Recognition of a phage head-tail joining protein by a helical minibinder

An arginine projects from a strand of the target, a phage head-tail joining protein from Hyphomicrobiales. It shares its site with loops rich in arginine and lysine, a stretch of strand bearing a glutamate, and a short piece of helix. The binder is a 77-residue minibinder. All structures here are generated by a model, and the effects on binding are predicted from those interfaces rather than measured.

Target sequence: MRAGKLRDTVIFRRNTPVPDGRGGAEDKWGDLFETCCELQMSKGRERVAAGTISAPASGVLHVRYCSQAASLSEKDIAVIDSEIYNIRSIIDPDRRKRRLELVVERGVAV

Starting binder sequence: GPRSPSIIAQARETAQNFEALAREVERRRFSARSRALIRRGRRLARRYYNQMQDAAYNEESFETYDRLFDVIDRLRA

Modelled complex:
């Protein structure tokens, strides 16, 4: 296969905190939906190696537009091959409801 | 990977949205070129649905999806 793009499936998850009985809340992550995706991480191997310390790797996650994907927010997370990605932005790049581009980061606590 | 009901439902939604566009364009009584585009779009939407039924999460299905949206763009122009 050609290098540079990972074609896979992604599961999106959402936190719906529940009251803990003390005036606070407890995290409750659940699955939203699964869809086809194409993930292109930045040149993180060279950047991470140059940094000598662990830093979040960033990339662009493409998904096809559907009603479920249109409901996503930056508070949601993406799971691909059991790896968790934080969502930093979500755009419809041509405003034609064809696809969404998500800027994602790996290696940061959720 | 395995078949996904979520992904199959998304492919169905895409096909339904195309049919709605096709019906709108047909109501306006248009050229032979537009009719050919509608036939092509219907074939692409069916092919994409079948690819998702078969869990074909690969370059071929990504291309089918892109070609369908090229037809959609031309019908909307």
């Amino acid at each position: 296969m050609r290098a540079g793009k990972l074609r896979d499936t992604v599961i999106f998850r959402r936190n719906t905190p529940v009251p803990d009985g003390r005036g606070g809340a407890e995290d409750k992550w659940g699955d939203l939906f699964e869809t086809c995706c194409e993930l292109q991480m930045s040149k993180g191997r060279e950047r991470v190696a140059a940094g000598t310390i662990s830093a979040p790797a960033s990339g662009v996650l493409h998904v096809r537009y559907c009603s479920q994907a249109a409901s996503l927010s930056e508070k949601d997370i993406a799971v691909i091959d059991s790896e968790i990605y934080n969502i930093r932005s979500i755009i419809d790049p041509d405003r034609r409801k064809r696809r969404l581009e998500l800027v994602v980061e790996r290696g940061v606590a959720v | 990977g395995p078949r996904s009901p979520s992904i199959i439902a998304q492919a169905r939604e895409t096909a339904q949205n195309f049919e709605a566009l096709a019906r709108e364009v047909e109501r306006r009584r248009f050229s032979a070129r537009s009719r050919a585009l509608i036939r092509r779009g219907r074939r692409l939407a069916r092919r994409y649905y079948n690819q998702m039924q078969d869990a074909a999460y690969n370059e071929e299905s990504f291309e089918t999806y892109d070609r369908l949206f090229d037809v959609i763009d031309r019908l909307r122009a």

Each mutant is made from, and compared with, the best binder so far, called the incumbent. Mutations are always in the binder, and target residues are identified as such.

1. Carrying Y48→K, the binder is predicted to attach far less firmly. Y48, on helix 2, lies against target R64 and hydrogen-bonds to it, whereas the lysine mutant cannot be placed reliably on the target. Losing the ring and bringing a positive charge near an arginine may both contribute. The starting design remains the incumbent.

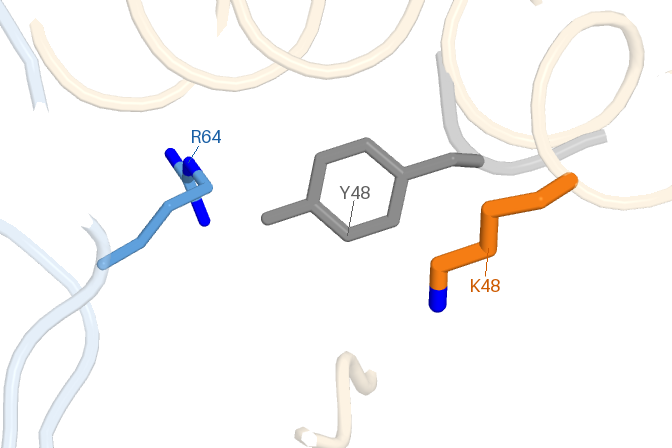
Y48→K is shown beside target R64, with the old side chain gray, the new one orange and the target blue. Throughout, dashed lines are the polar contacts of just the one model drawn; some don't hold up in repeat predictions, and the text doesn't count them.

2. The Y65→R mutant looks, in prediction, like a long step backward, and it is dropped. Binder Y65, on helix 3, rests against target R64 and R98 and hydrogen-bonds to the backbone of the latter. The mutant has no dependable docking geometry, plausibly because an arginine is a poor replacement for a neutral ring among positive charges.

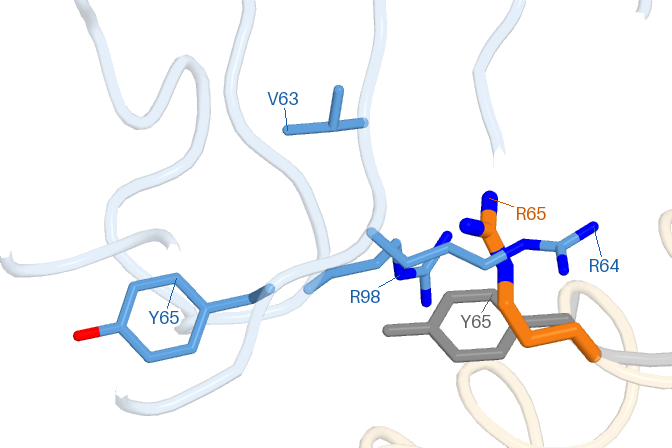
Y65→R is overlaid on the earlier design's pose, with target V63, R64, Y65 and R98.

3. For the Y49→F mutant, predicted binding improves greatly, and it becomes the incumbent. Neither residue at this helix 2 position keeps steady contact with the target. Elsewhere, binder E59 gains a salt bridge to target R7, and binder Y57 leaves target T9 for R7 and D8. Binder S6 and I7 lose packing against target E34 and C36, respectively. Removing the hydroxyl may adjust how the binder sits, but no direct contact explains the gain.

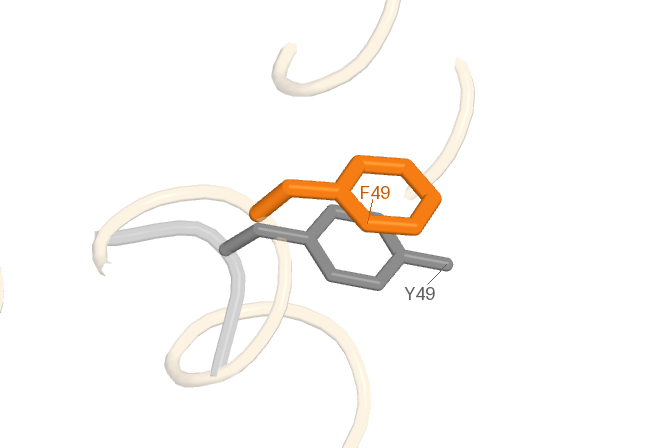
Y49→F is shown with no target residue near enough to draw.

4. With Y57→P, the binder is expected to hold about as firmly as before, so the incumbent stays. The loop tyrosine leans on target R7 and D8, while proline only grazes R7. That packing appears to be dispensable.

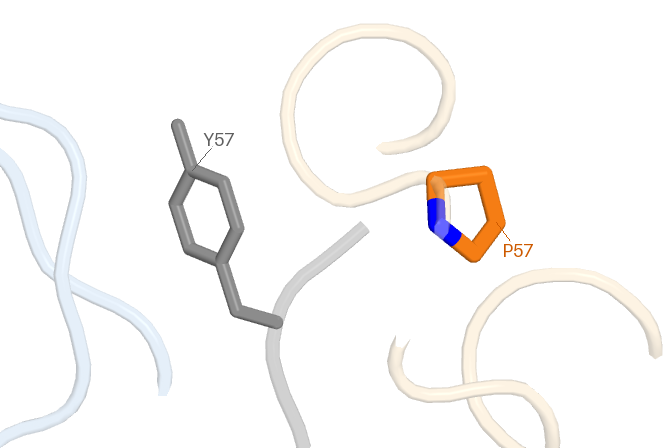
Y57→P is shown with the old binder overlaid on the new pose and no target residue near enough to draw.

5. The S4→T mutant looks like a large loss in computed binding and is discarded. S4, in a loop, sits against target E34, which threonine scarcely reaches. Binder S6 also loses its hydrogen bond to that glutamate's backbone, and binder Y57 slides from target R7 and D8 to T9 and C36. The added methyl group may hinder a close approach to the strand.

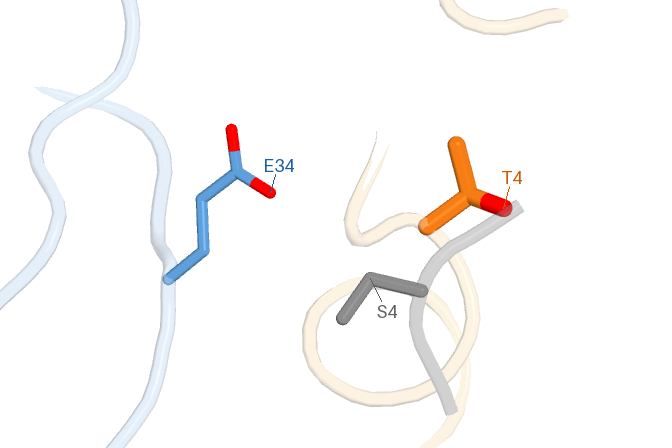
S4→T is shown beside target E34.

6. For the mutant combining E13→Q and D66→M, predicted binding deteriorates sharply, and neither mutation is kept. E13, on helix 1, touches target C66 and S67 and hydrogen-bonds to the serine's side chain and backbone. D66, on helix 3, forms a salt bridge with target R98. The mutant finds no convincing placement. Removing acids that face a basic site is a likely cause, though their shares cannot be separated.

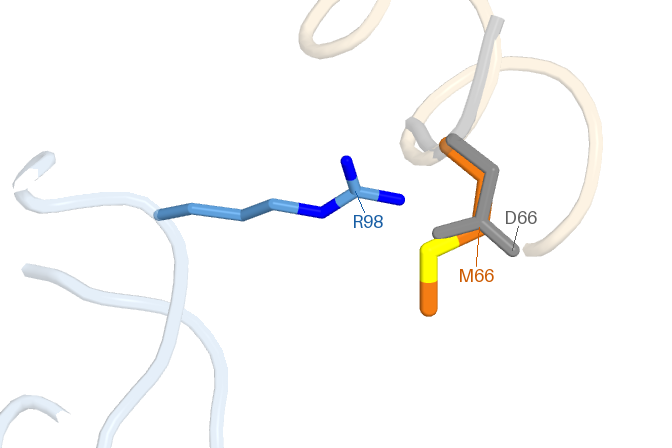
D66→M is overlaid on the earlier design's pose, with target R98.

7. Carrying A56→L and Y57→F, the binder is predicted to attach much more weakly, and the incumbent stands. In this loop, A56 brushes target T9, E34 and C36, but the larger leucine makes no lasting contact. The ring at position 57 moves from target R7 and D8 to T9 and C36, and binder E59 loses its salt bridge to target R7. The loop may be seated less well, through either mutation or both.

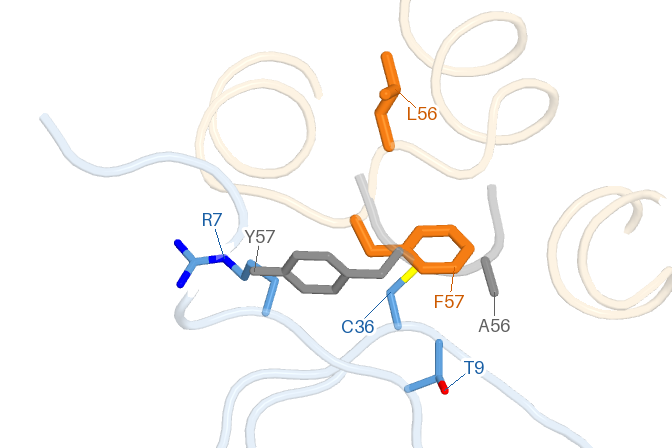
A56→L and Y57→F are shown with target R7, T9 and C36, the old binder overlaid on the new pose.

8. The Y48→Q mutant looks like a severe setback in the model and is set aside. The hydrogen bond and packing between Y48 and target R64 give way to an uncertain binding mode. Since neutral glutamine fares badly, as lysine does, charge alone is an unlikely explanation. The arginine probably favors the broad face of the tyrosine ring.

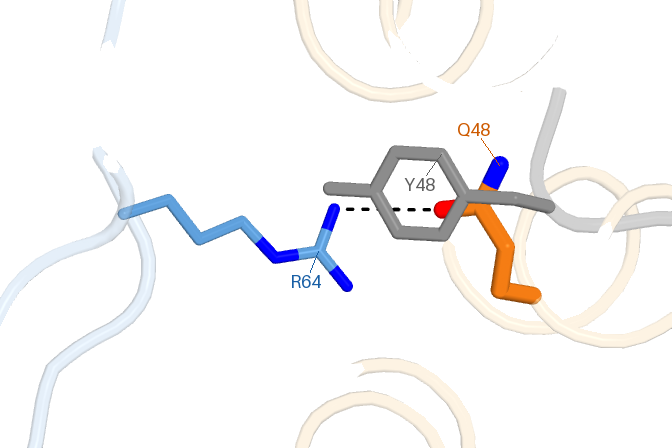
Y48→Q is shown beside target R64.

9. For the mutant with S6→A and F62→D, predicted binding is about unchanged, and the incumbent is retained. S6, on helix 1, contacts target F33 and hydrogen-bonds to the backbone of target E34, while alanine merely skims both. F62, on helix 3, lies against target R7, E38 and R64. In a shifted pose, aspartate instead hydrogen-bonds to the backbone of target G4 and K5 and forms a salt bridge with target R64. The new polar contacts may offset those lost.

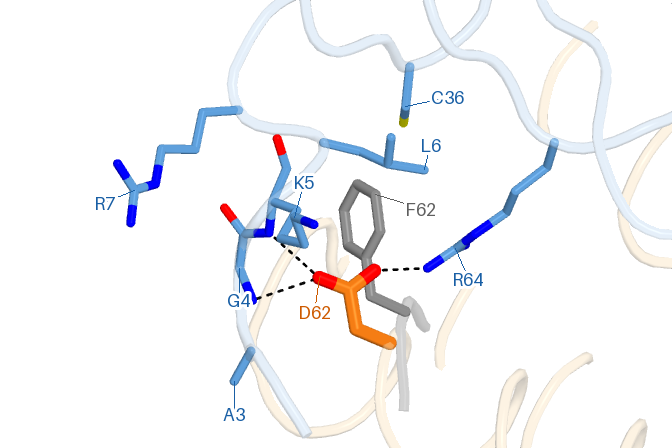
F62→D is shown among target A3, G4, K5, L6, R7, C36 and R64.

10. With Q10→M, the binder is expected to hold far less firmly, and the mutation is rejected. Q10, on helix 1, hydrogen-bonds to target T35 and the backbone of target E34, and touches target C66. Methionine lies against the same threonine and cysteine but makes no such bonds, which suggests that the amide matters. Binder Y57 and E59 also lose their hold on target R7.

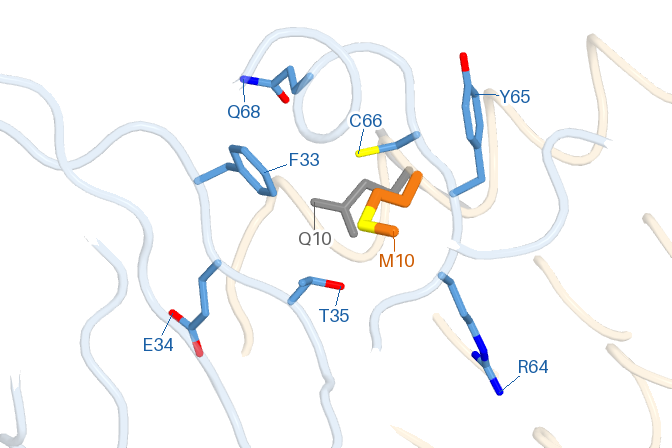
Q10→M is shown among target F33, E34, T35, R64, Y65, C66 and Q68.

11. The Y65→R mutant, now made in the F49 background, again looks like a large predicted loss and is dropped. Here the tyrosine nestles against target R64 and R98 and hydrogen-bonds to the backbone of target Y65 and R98. Arginine once more leaves the complex ill defined, so F49 does not seem to relieve the need for this tyrosine.

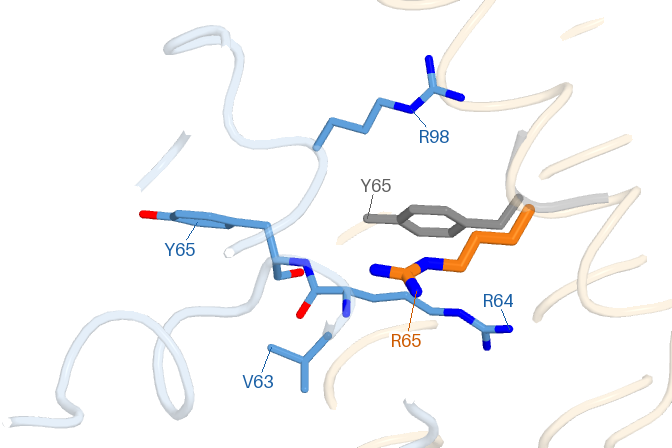
Y65→R is overlaid on the earlier design's pose, beside target V63, R64, Y65 and R98.

12. For the R76→Y mutant, computed binding falls steeply, and the incumbent stays. R76, on helix 3, hydrogen-bonds to the backbone of target R96, a residue that tyrosine hardly meets. Binder I7 also loses contact with target E34, and binder Y57 with target R7 and D8. A long, flexible hydrogen-bond donor seems useful here despite the nearby positive charge.

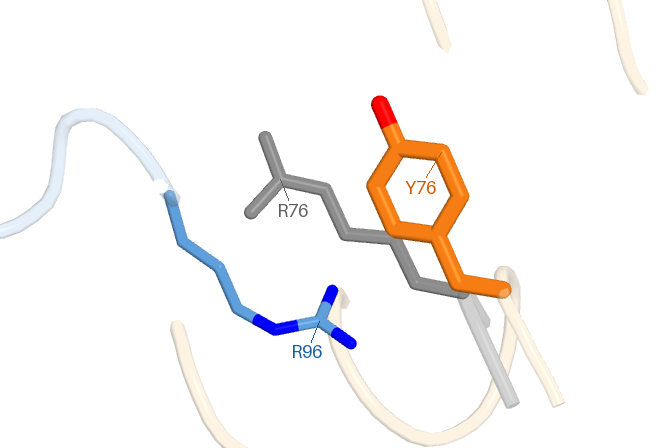
R76→Y is shown beside target R96.

13. Carrying E59→D, the binder is predicted to attach more firmly, and this mutant becomes the incumbent. Either acid at this helix 3 position forms a salt bridge with target R7, while binder Y57 gives up its packing on target R7 and D8. The shorter side chain may hold the bridge at a smaller cost in flexibility, though the contacts alone do not explain the gain.

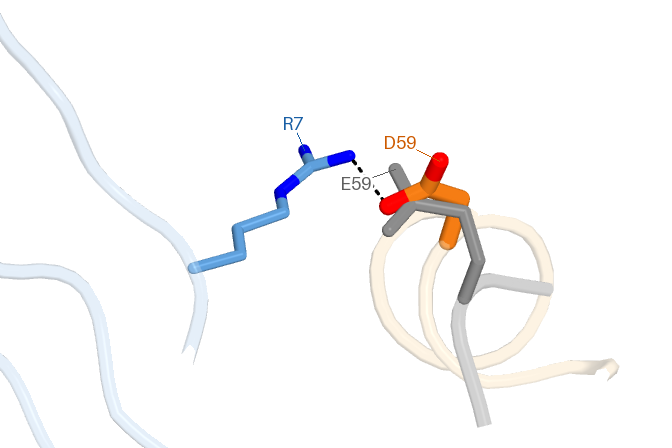
E59→D is shown beside target R7.

14. The mutant with S61→A and F62→Q looks like an improvement in prediction, and both helix 3 mutations are carried forward. Alanine gives up the serine's hydrogen bond to target R64. Glutamine supplies one of its own and touches target K5, replacing the phenylalanine's packing on target R7, E38 and R64. Binder M52 moves from target C36 to R64, and binder N58 bonds to the backbone of target K5, although binder D70 loses its salt bridge to target R98. The credit belongs to the pair.

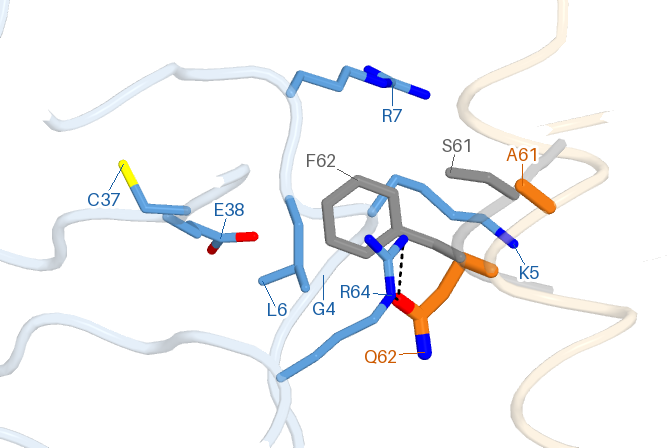
S61→A and F62→Q are shown among target G4, K5, L6, R7, C37, E38 and R64.

15. For the Y65→E mutant, modelled binding deteriorates, and tyrosine is kept. Glutamate forms a salt bridge with target R64 but forfeits the ring's packing on target R64 and R98 and its bond to the latter's backbone. The binder shifts, and its M52 and Q62 lose their interactions with target R64. With both charges disfavored, the tyrosine's shape and hydrogen bonding probably matter more than charge pairing.

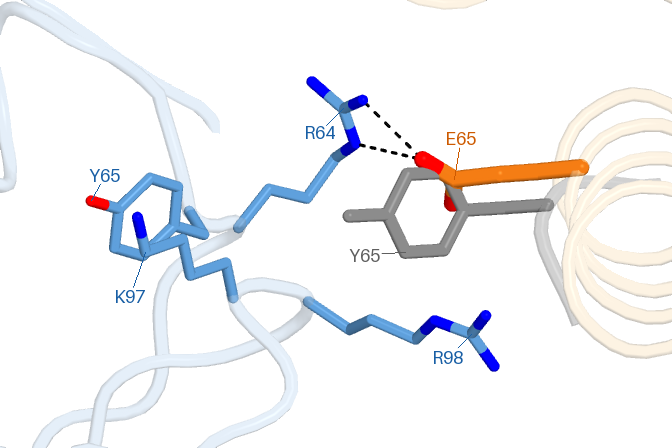
Y65→E is shown with target R64, Y65, K97 and R98.

16. With E13→W and N58→H, the binder is expected to hold less firmly, and neither mutation is adopted. Tryptophan covers target Y65, C66 and S67 but lacks the glutamate's hydrogen bonds to the serine. Histidine, on helix 3, keeps the backbone bond to target K5, adds one to target L6, and touches target L6 and R7. Binder S4 loses its bond to target E34. As in mutant 6, removal of E13 is suspect but is not tested alone.

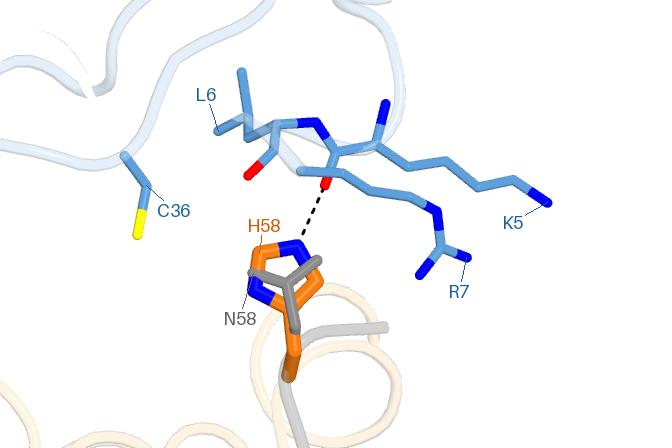
N58→H is shown with target K5, L6, R7 and C36.

17. The mutant with I7→G and Q10→Y looks like a major step backward in the model and is discarded. Glycine, on helix 1, loses the isoleucine's packing on target E34 and T35. Tyrosine spreads over target F33, T35, R64, Y65 and C66, trading the glutamine's hydrogen bonds for one to the backbone of target R64. Binder Y48 loses its own bond to that arginine. Broader contact does not appear to compensate, and glycine may also weaken the helix.

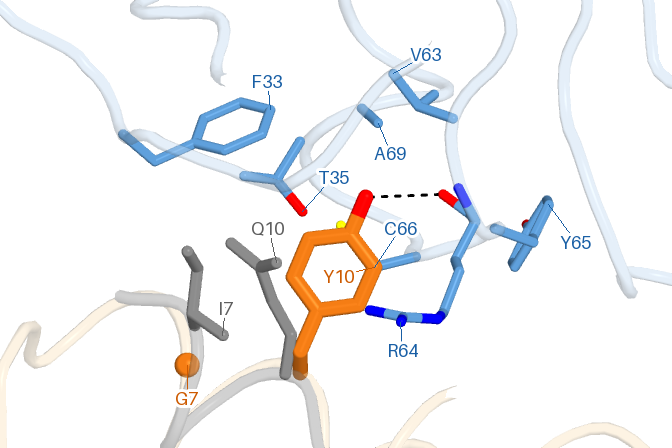
I7→G and Q10→Y are shown among target F33, T35, V63, R64, Y65, C66 and A69.

The best design is mutant 14, which carries Y49→F, E59→D, S61→A and F62→Q. It is predicted to bind far better than the starting design, and its interface is modelled with confidence.

Final binder sequence: GPRSPSIIAQARETAQNFEALAREVERRRFSARSRALIRRGRRLARRYFNQMQDAAYNDEAQETYDRLFDVIDRLRA

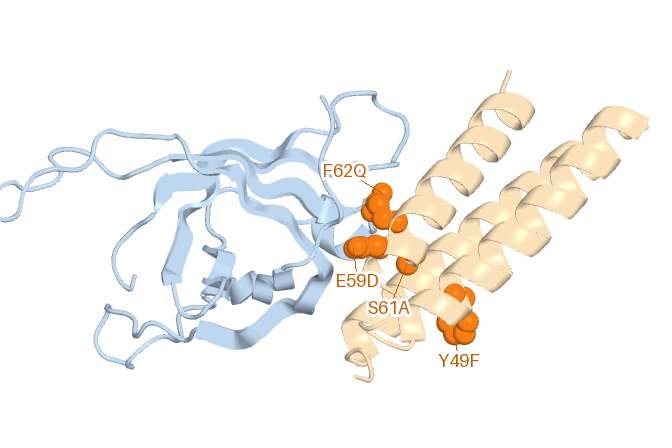
The final complex is shown with the target pale blue, the binder pale orange and the side chains that differ from the start as orange spheres.

The predictions favor a binder that meets target R64 and R98 with neutral side chains: tyrosines at positions 48 and 65, supported by M52, Q62 and F69. Along target E34 and T35 they favor a small serine at binder position 4 and a hydrogen-bonding glutamine at 10, with I7 packed alongside. Binder acids find partners around this core, E13 with target S67, D59 with target R7 and D73 with target R96, whose backbone also accepts a bond from binder R76. Phenylalanine is preferred to tyrosine at binder position 49 despite making no steady contact, and A61 and Q62 are favored together.

The changes to avoid are replacing the tyrosine at 48 or 65 with a flexible polar or charged side chain, removing the acids at 13 and 66 together, and exchanging well-placed hydrogen bonds for hydrophobic bulk.